The target is a bacterial methionine--tRNA ligase, possibly a single domain of it.

Target sequence: MINFDEFQRVNLRVVKIIEAERVEDSDKLVKLIVDLGNEKRQIVAGIGKKYEPNQLINKEIVIIANLEPREIMGLESQGMLLAAKNQNNQPVLIVPDEEVSPGEKIS

Starting binder: GRRLTREERRLMRLARRAYRIFRRNRRAGDLAKLGFTPEQARRFYEAYKPYADFDGDPADYARYDAARDDILAILRSR

Predicted complex (target, then binder):
Amino acid sequence: MINFDEFQRVNLRVVKIIEAERVEDSDKLVKLIVDLGNEKRQIVAGIGKKYEPNQLINKEIVIIANLEPREIMGLESQGMLLAAKNQNNQPVLIVPDEEVSPGEKIS
Amino acid sequence: GRRLTREERRLMRLARRAYRIFRRNRRAGDLAKLGFTPEQARRFYEAYKPYADFDGDPADYARYDAARDDILAILRSR
């Protein structure tokens, strides 16, 4: 069980995907450039077997914006997107119910 | 996740090149030109598979990091 102060330390944001491309030598990883309103970031995520890059452009998704950056297959990833797994163990993106401004906080 | 040093980033670029060569040609002799013994080439391929199969799932971060560190150890042992 966590309290509200612990939850507030997790910086969840809506972002808009403005670029997407497959990672060289991977059939799973996609490199995303996302818009947070006041900055852009690179996210590397294993959604490429479920989503084609062209399906991702302009899509709004949810990220954790205050995770420590990680190197994934030689690329820097500056956050982590949220996804649930469906019955076939495929990632399903978490998205806002309707369009919001890029970078909106989630609480 | 720990940050890789400049040397480690160079080694991981070599690892990616070595893996491409192995996948395309399936010939251990091609890896000898990169300084691998036959045993090192076998161990490299076995370590690289879980690294290359990583799909970004945080549940697998520890396994990914271990595979990367195994690759680095093999490359340094050349």
């Amino acid at each position: 069980m966590i309290n509200f102060d612990e939850f507030q330390r997790v910086n969840l944001r809506v972002v808009k995907i403005i670029e997407a491309e497959r990672v060289e030598d991977s059939d799973k990883l996609v490199k995303l450039i996302v818009d947070l309103g006041n900055e852009k970031r690179q996210i590397v995520a294993g959604i490429g077997k479920k989503y084609e890059p062209n399906q991702l452009i302009n899509k709004e998704i949810v990220i954790i914006a205050n995770l420590e950056p990680r190197e994934i297959m030689g690329l820097e990833s500056q956050g982590m997107l949220l996804a649930a797994k469906n019955q076939n163990n495929q990632p399903v993106l978490i998205v806002p119910d309707e369009e919001v401004s890029p970078g909106e906080k989630i609480s | 996740g720990r940050r890789l040093t400049r040397e480690e980033r160079r080694l991981m670029r070599l690892a990616r090149r070595a893996y491409r060569i192995f996948r395309r040609n399936r010939r251990a002799g091609d890896l000898a030109k990169l300084g691998f013994t036959p045993e090192q080439a076998r161990r490299f391929y076995e370590a690289y598979k879980p690294y290359a199969d990583f799909d970004g799932d945080p549940a697998d971060y520890a396994r990914y990091d271990a595979a990367r560190d195994d690759i680095l150890a093999i490359l340094r042992s050349r």

All structures and outcomes here are computed predictions, not laboratory measurements.

## Variant 1

Q: Does A to P at binder position 62 give the target a stronger partner?

A: No, a predicted equivalent. Neither residue makes steady target contact from this spot in helix 4. The starting binder remains the parent sequence.

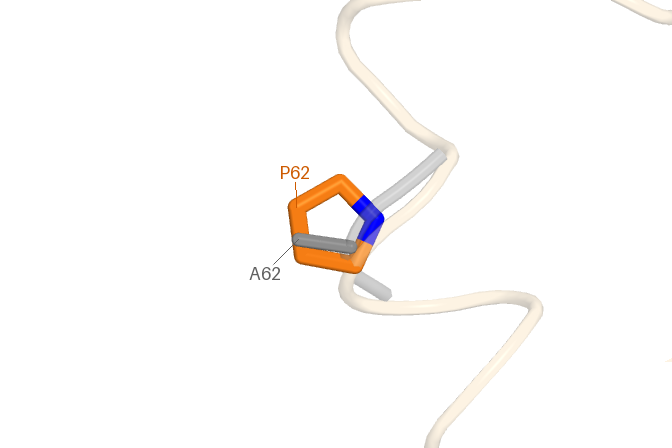
A to P at position 62, with the old side chain gray, the new orange, and no target residue (otherwise blue) close enough to draw. Only one of the repeated predictions is pictured each time, with dashes for its possible hydrogen bonds; some don't hold up in repeat predictions, and the text doesn't count them.

## Variant 2

Q: How does binding shift, if at all, with Y to H at position 51, F to Y at 54, Y to E at 64 and D to I at 65?

A: Predicted binding drops sharply. In the parent sequence, Y51 and F54 lie against the target's M73 and I72. From helix 4, Y64 hydrogen-bonds to the target's E71 and M73 backbone, and D65 pairs with its R70. The variant cannot be placed reliably, so no single change can be blamed.

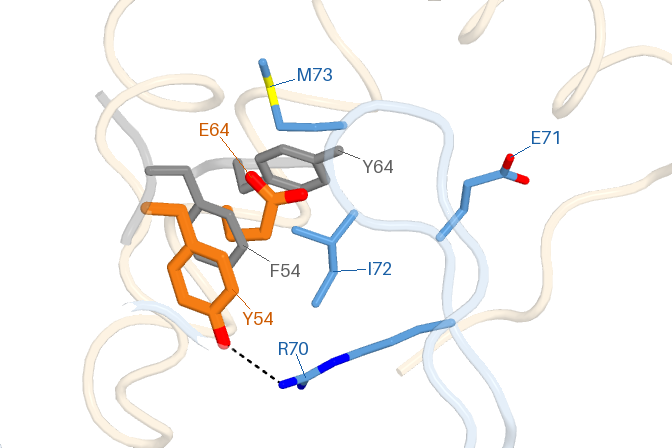
F to Y at 54 and Y to E at 64, beside target residues R70 to M73.

## Variant 3

Q: Consider R to K at position 20 and D to H at 65. Do they raise, lower or preserve binding?

A: They lower predicted binding, and the placement becomes uncertain. R20 in helix 1 forms salt bridges with the target's E24 and D25. Lysine's shorter reach could weaken these, while histidine lacks the negative charge that suits the target's R70.

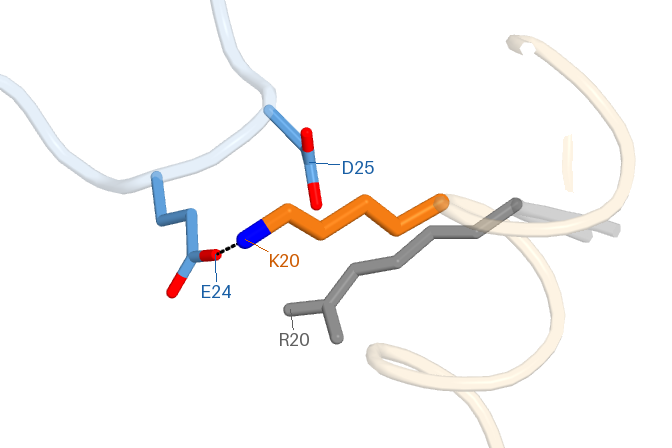
R to K at 20, near the target's E24 and D25.

## Variant 4

Q: Do L to M at position 4, D to E at 55, Y to L at 64 and D to T at 65 make a stronger partner?

A: No, a weaker one is predicted, with no dependable arrangement. The parent sequence's loop residue L4 touches the target's E71, while D55 meets its K28 and bonds backbone to backbone with its G46. Losing the polar groups of Y64 and D65 may also matter.

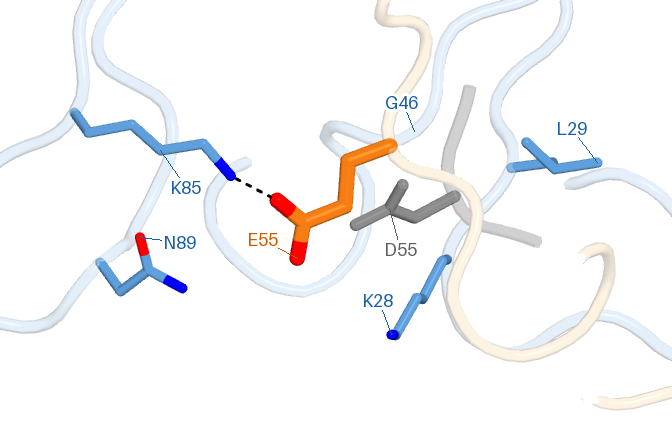
D to E at 55, near the target's K28, L29 and G46.

## Variant 5

Q: How does binding shift with R to M at position 3 and D to S at 57?

A: It shifts upward in the prediction. R3 has no steady contact, but M3 nestles against the target's P69, R70 and E76, plausibly because it is uncharged beside R70. Loop position 57 stays unengaged, though its contribution cannot be separated. Binder D53 gains a salt bridge with target K28 while nearing the like-charged D27, and binder F54 reaches target L29. This becomes the parent sequence.

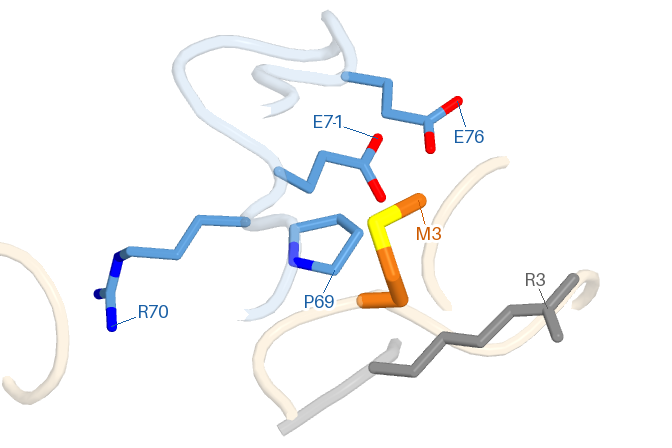
R to M at 3, beside the target's P69, R70, E71 and E76.

## Variant 6

Q: Consider D to Y at position 55 and Y to W at 64. What happens to binding?

A: Predicted binding falls steeply, leaving no trustworthy arrangement. D55 rests against the target's K28, and Y64 bonds to the target's backbone. The larger replacements may crowd these sites, and tryptophan lacks tyrosine's hydroxyl.

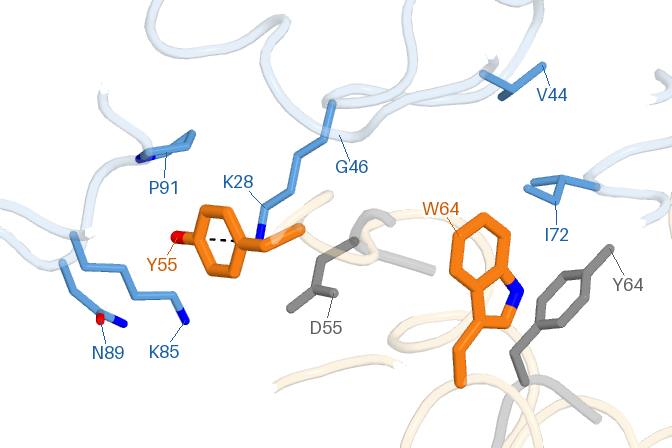
D to Y at 55 and Y to W at 64, with target residues including K28, G46 and I72.

## Variant 7

Q: Do R to Q at position 16, F to W at 22, A to P at 28 and P to V at 50 make a stronger partner?

A: Yes, a stronger one is predicted. In helix 1, R16 grazes the target's M73 and G74, whereas Q16 grazes its D25. The other three make no steady contact. Binder Y19 and A52 newly meet target D25 and M73, suggesting a small repositioning, although binder R63 nears the like-charged K28. All four changes enter the parent sequence.

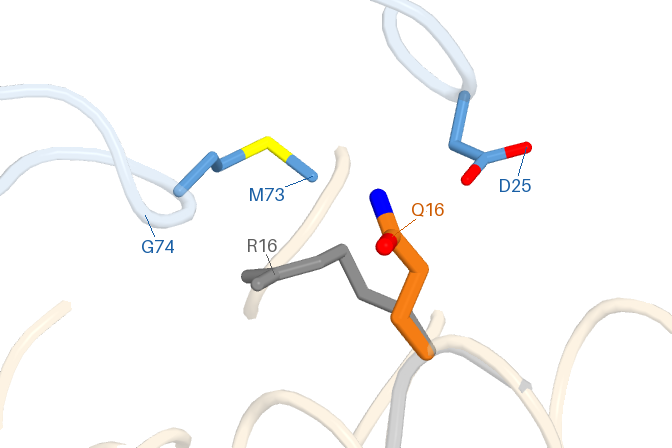
R to Q at 16, near the target's D25, M73 and G74.

## Variant 8

Q: How does binding shift with L to H at position 4 and F to W at 54?

A: It shifts far downward in the prediction, and the placement is unreliable. L4 touches the target's E71, and loop residue F54 fits against its nonpolar L29 and I72. Tryptophan may be too bulky, or histidine too polar.

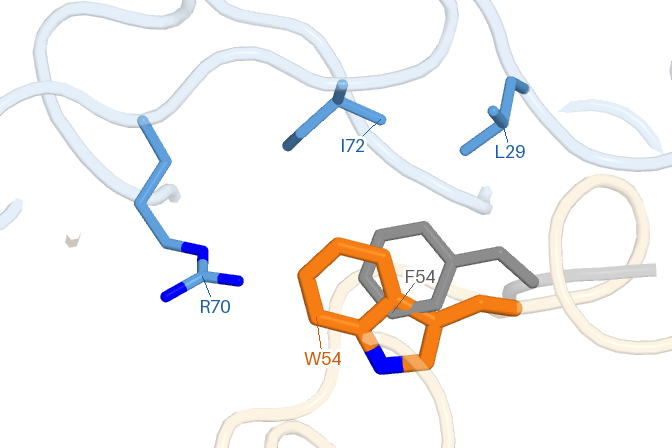
F to W at 54, beside the target's L29, R70 and I72.

## Variant 9

Q: Consider R to I at position 20 and F to Y at 54. Do they raise, lower or preserve binding?

A: They greatly lower predicted binding. I20 only brushes the target's D25, giving up the salt bridges to it and E24. Y54 keeps the target's I72 but loses L29, perhaps because a hydroxyl suits that nonpolar patch poorly. New hydrogen bonds from binder Q16 and D55 do not appear to compensate.

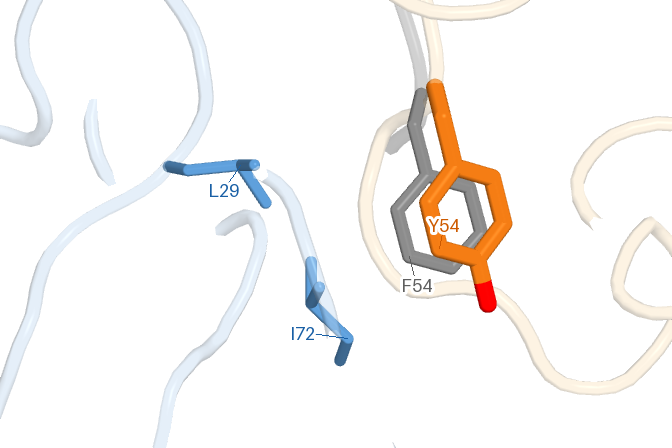
F to Y at 54, beside the target's L29 and I72.

## Variant 10

Q: Do R to N at position 2 and R to D at 68 make a stronger partner?

A: No, a much weaker one is predicted, with no reliable placement. Loop residue R2 skims the target's R70 and E71, and R68 in helix 4 sits near the like-charged R70. Aspartate might seem a better match there, so the contacts leave the loss unexplained.

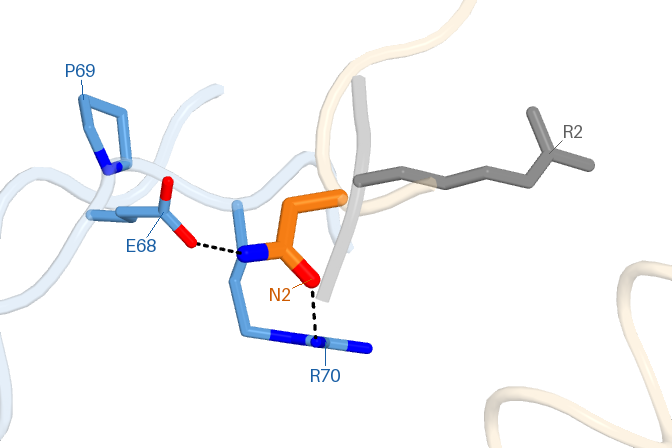
R to N at 2, near the target's E68, P69 and R70.

## Variant 11

Q: How does binding shift with L to F at position 4, R to T at 9, Q to D at 16 and A to R at 52?

A: It is predicted to shift downward. F4 still touches the target's E71, but T9 loses that contact. D16 brings a probably unwelcome negative charge beside the target's D25. R52 in helix 3 trades contact with target M73 for a hydrogen bond to the D25 backbone.

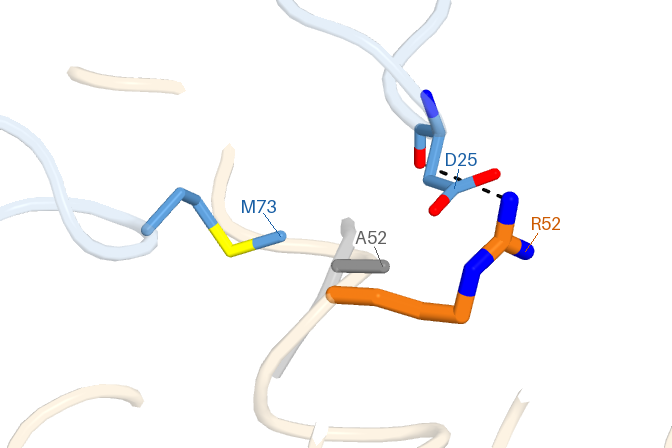
A to R at 52, near the target's D25 and M73.

## Variant 12

Q: Consider Y to W at position 51 and F to Y at 54. What happens to binding?

A: Predicted binding drops heavily. W51 in helix 3 keeps the target's M73, but Y54 again loses its L29, and binder Y19 and D55 lose their contacts. Every variant with Y54 fares much worse, which casts suspicion on it, though it never appears alone.

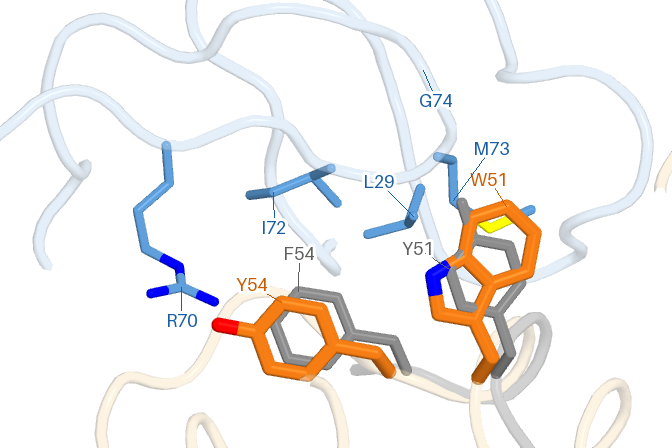
Y to W at 51 and F to Y at 54, with target residues including L29, I72 and M73.

## Variant 13

Q: Does R to M at position 23 make a stronger partner?

A: No, a predicted equivalent. R23 in helix 1 forms a salt bridge with the target's D25, while methionine makes no steady contact. The parent sequence stays.

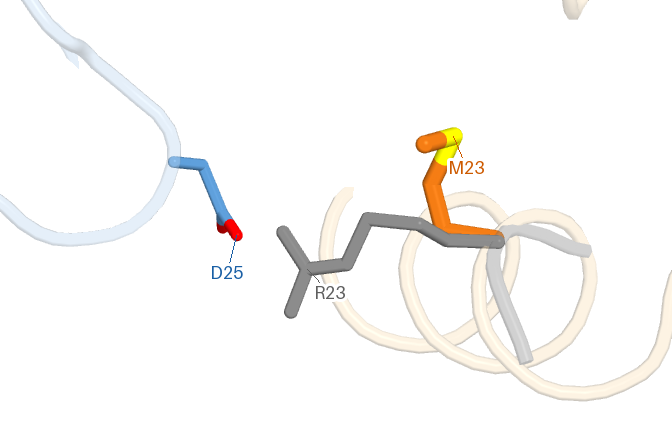
R to M at 23, near the target's D25.

## Variant 14

Q: How does binding shift with R to A at position 23?

A: It hardly shifts in the prediction. Alanine drops the same salt bridge, so neither charge nor length seems essential, perhaps because binder R20 already pairs with the target's D25. The parent sequence keeps R23.

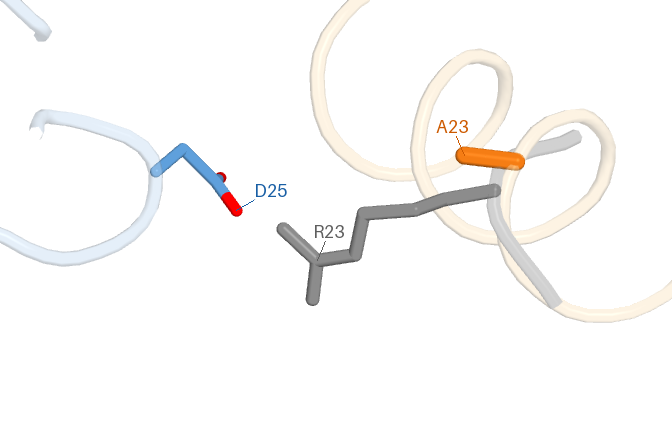
R to A at 23, near the target's D25.

## Variant 15

Q: Consider R to L at position 68. Does it raise, lower or preserve binding?

A: It raises predicted binding. Leucine makes no steady contact but removes a positive charge near the target's R70. Binder R2 and L4 gain backbone hydrogen bonds with the target's E71, while Y64 loses its bond there. Relieved repulsion may contribute, but aspartate also removes that charge and fares poorly alongside N2, so this is tentative. L68 joins the parent sequence.

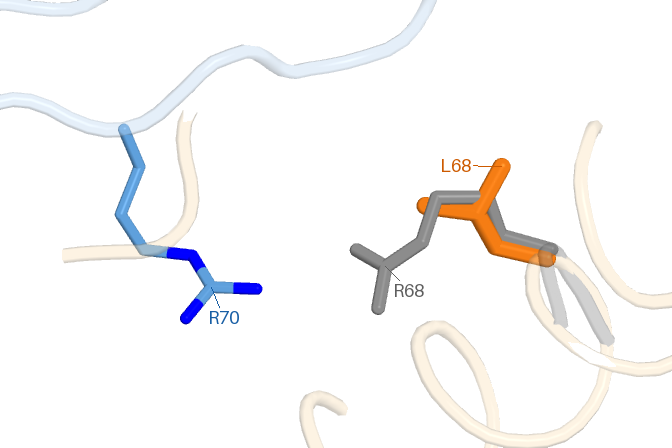
R to L at 68, near the target's R70.

## Variant 16

Q: Does Y to F at position 48 make a stronger partner?

A: No, a weaker one is predicted. Y48 in helix 3 lightly touches the target's M73, and phenylalanine loses that contact. The hydroxyl may provide reach or support the binder's fold.

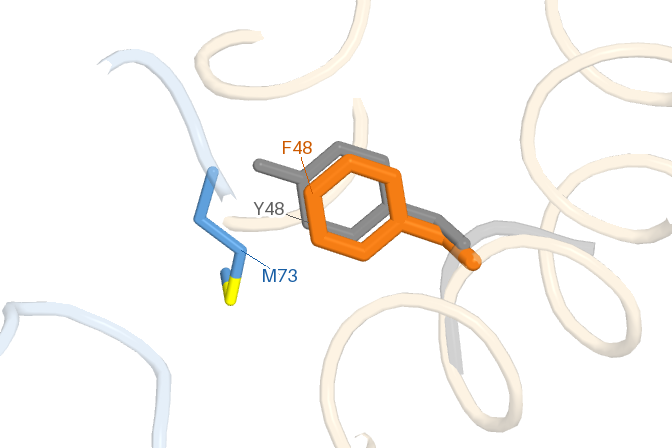
Y to F at 48, near the target's M73.

## Variant 17

Q: How does binding shift with Y to F at position 19 and F to V at 44?

A: It shifts upward in the prediction. F19 in helix 1 lies against the target's D25, as tyrosine does. Position 44 in helix 3 has no steady contact either way, and binder M3 loses the target's P69. The contacts do not explain the gain. Both changes are kept.

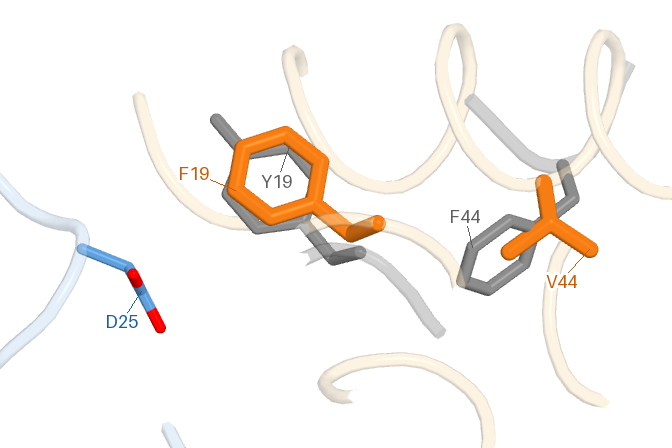
Y to F at 19, beside the target's D25.

## What this target wants

The best design combines the changes from variants 5, 7, 15 and 17. It is predicted to bind far better than the starting binder, with a confidently modelled interface.

Final binder: GRMLTREERRLMRLAQRAFRIWRRNRRPGDLAKLGFTPEQARRVYEAYKVYADFDGSPADYARYDAALDDILAILRSR

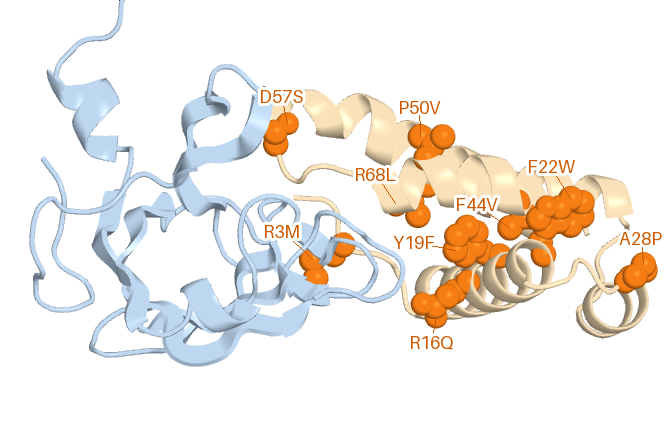
The final complex, with the target pale blue, the binder pale orange and side chains that differ from the start as orange spheres.

The predictions favor a binder with phenylalanine at 54 against the target's L29 and I72, and Y48, Y51 and A52 around its M73. Near the target's 70–71 strand, they favor flexible, nonpolar M3, leucine at 4, tyrosine at 64 and uncharged L68. They also favor complementary charges: binder R20 facing the target's E24 and D25, D53 and D55 beside its K28, and D65 facing its R70. Binder positions 23 and 62 tolerate the changes tried.

The predictions discourage removing the hydroxyl of binder Y48. Less certainly, since these changes come only in groups, they discourage larger rings at 54, an acidic residue at 16, and replacing R20, D55, Y64 or D65.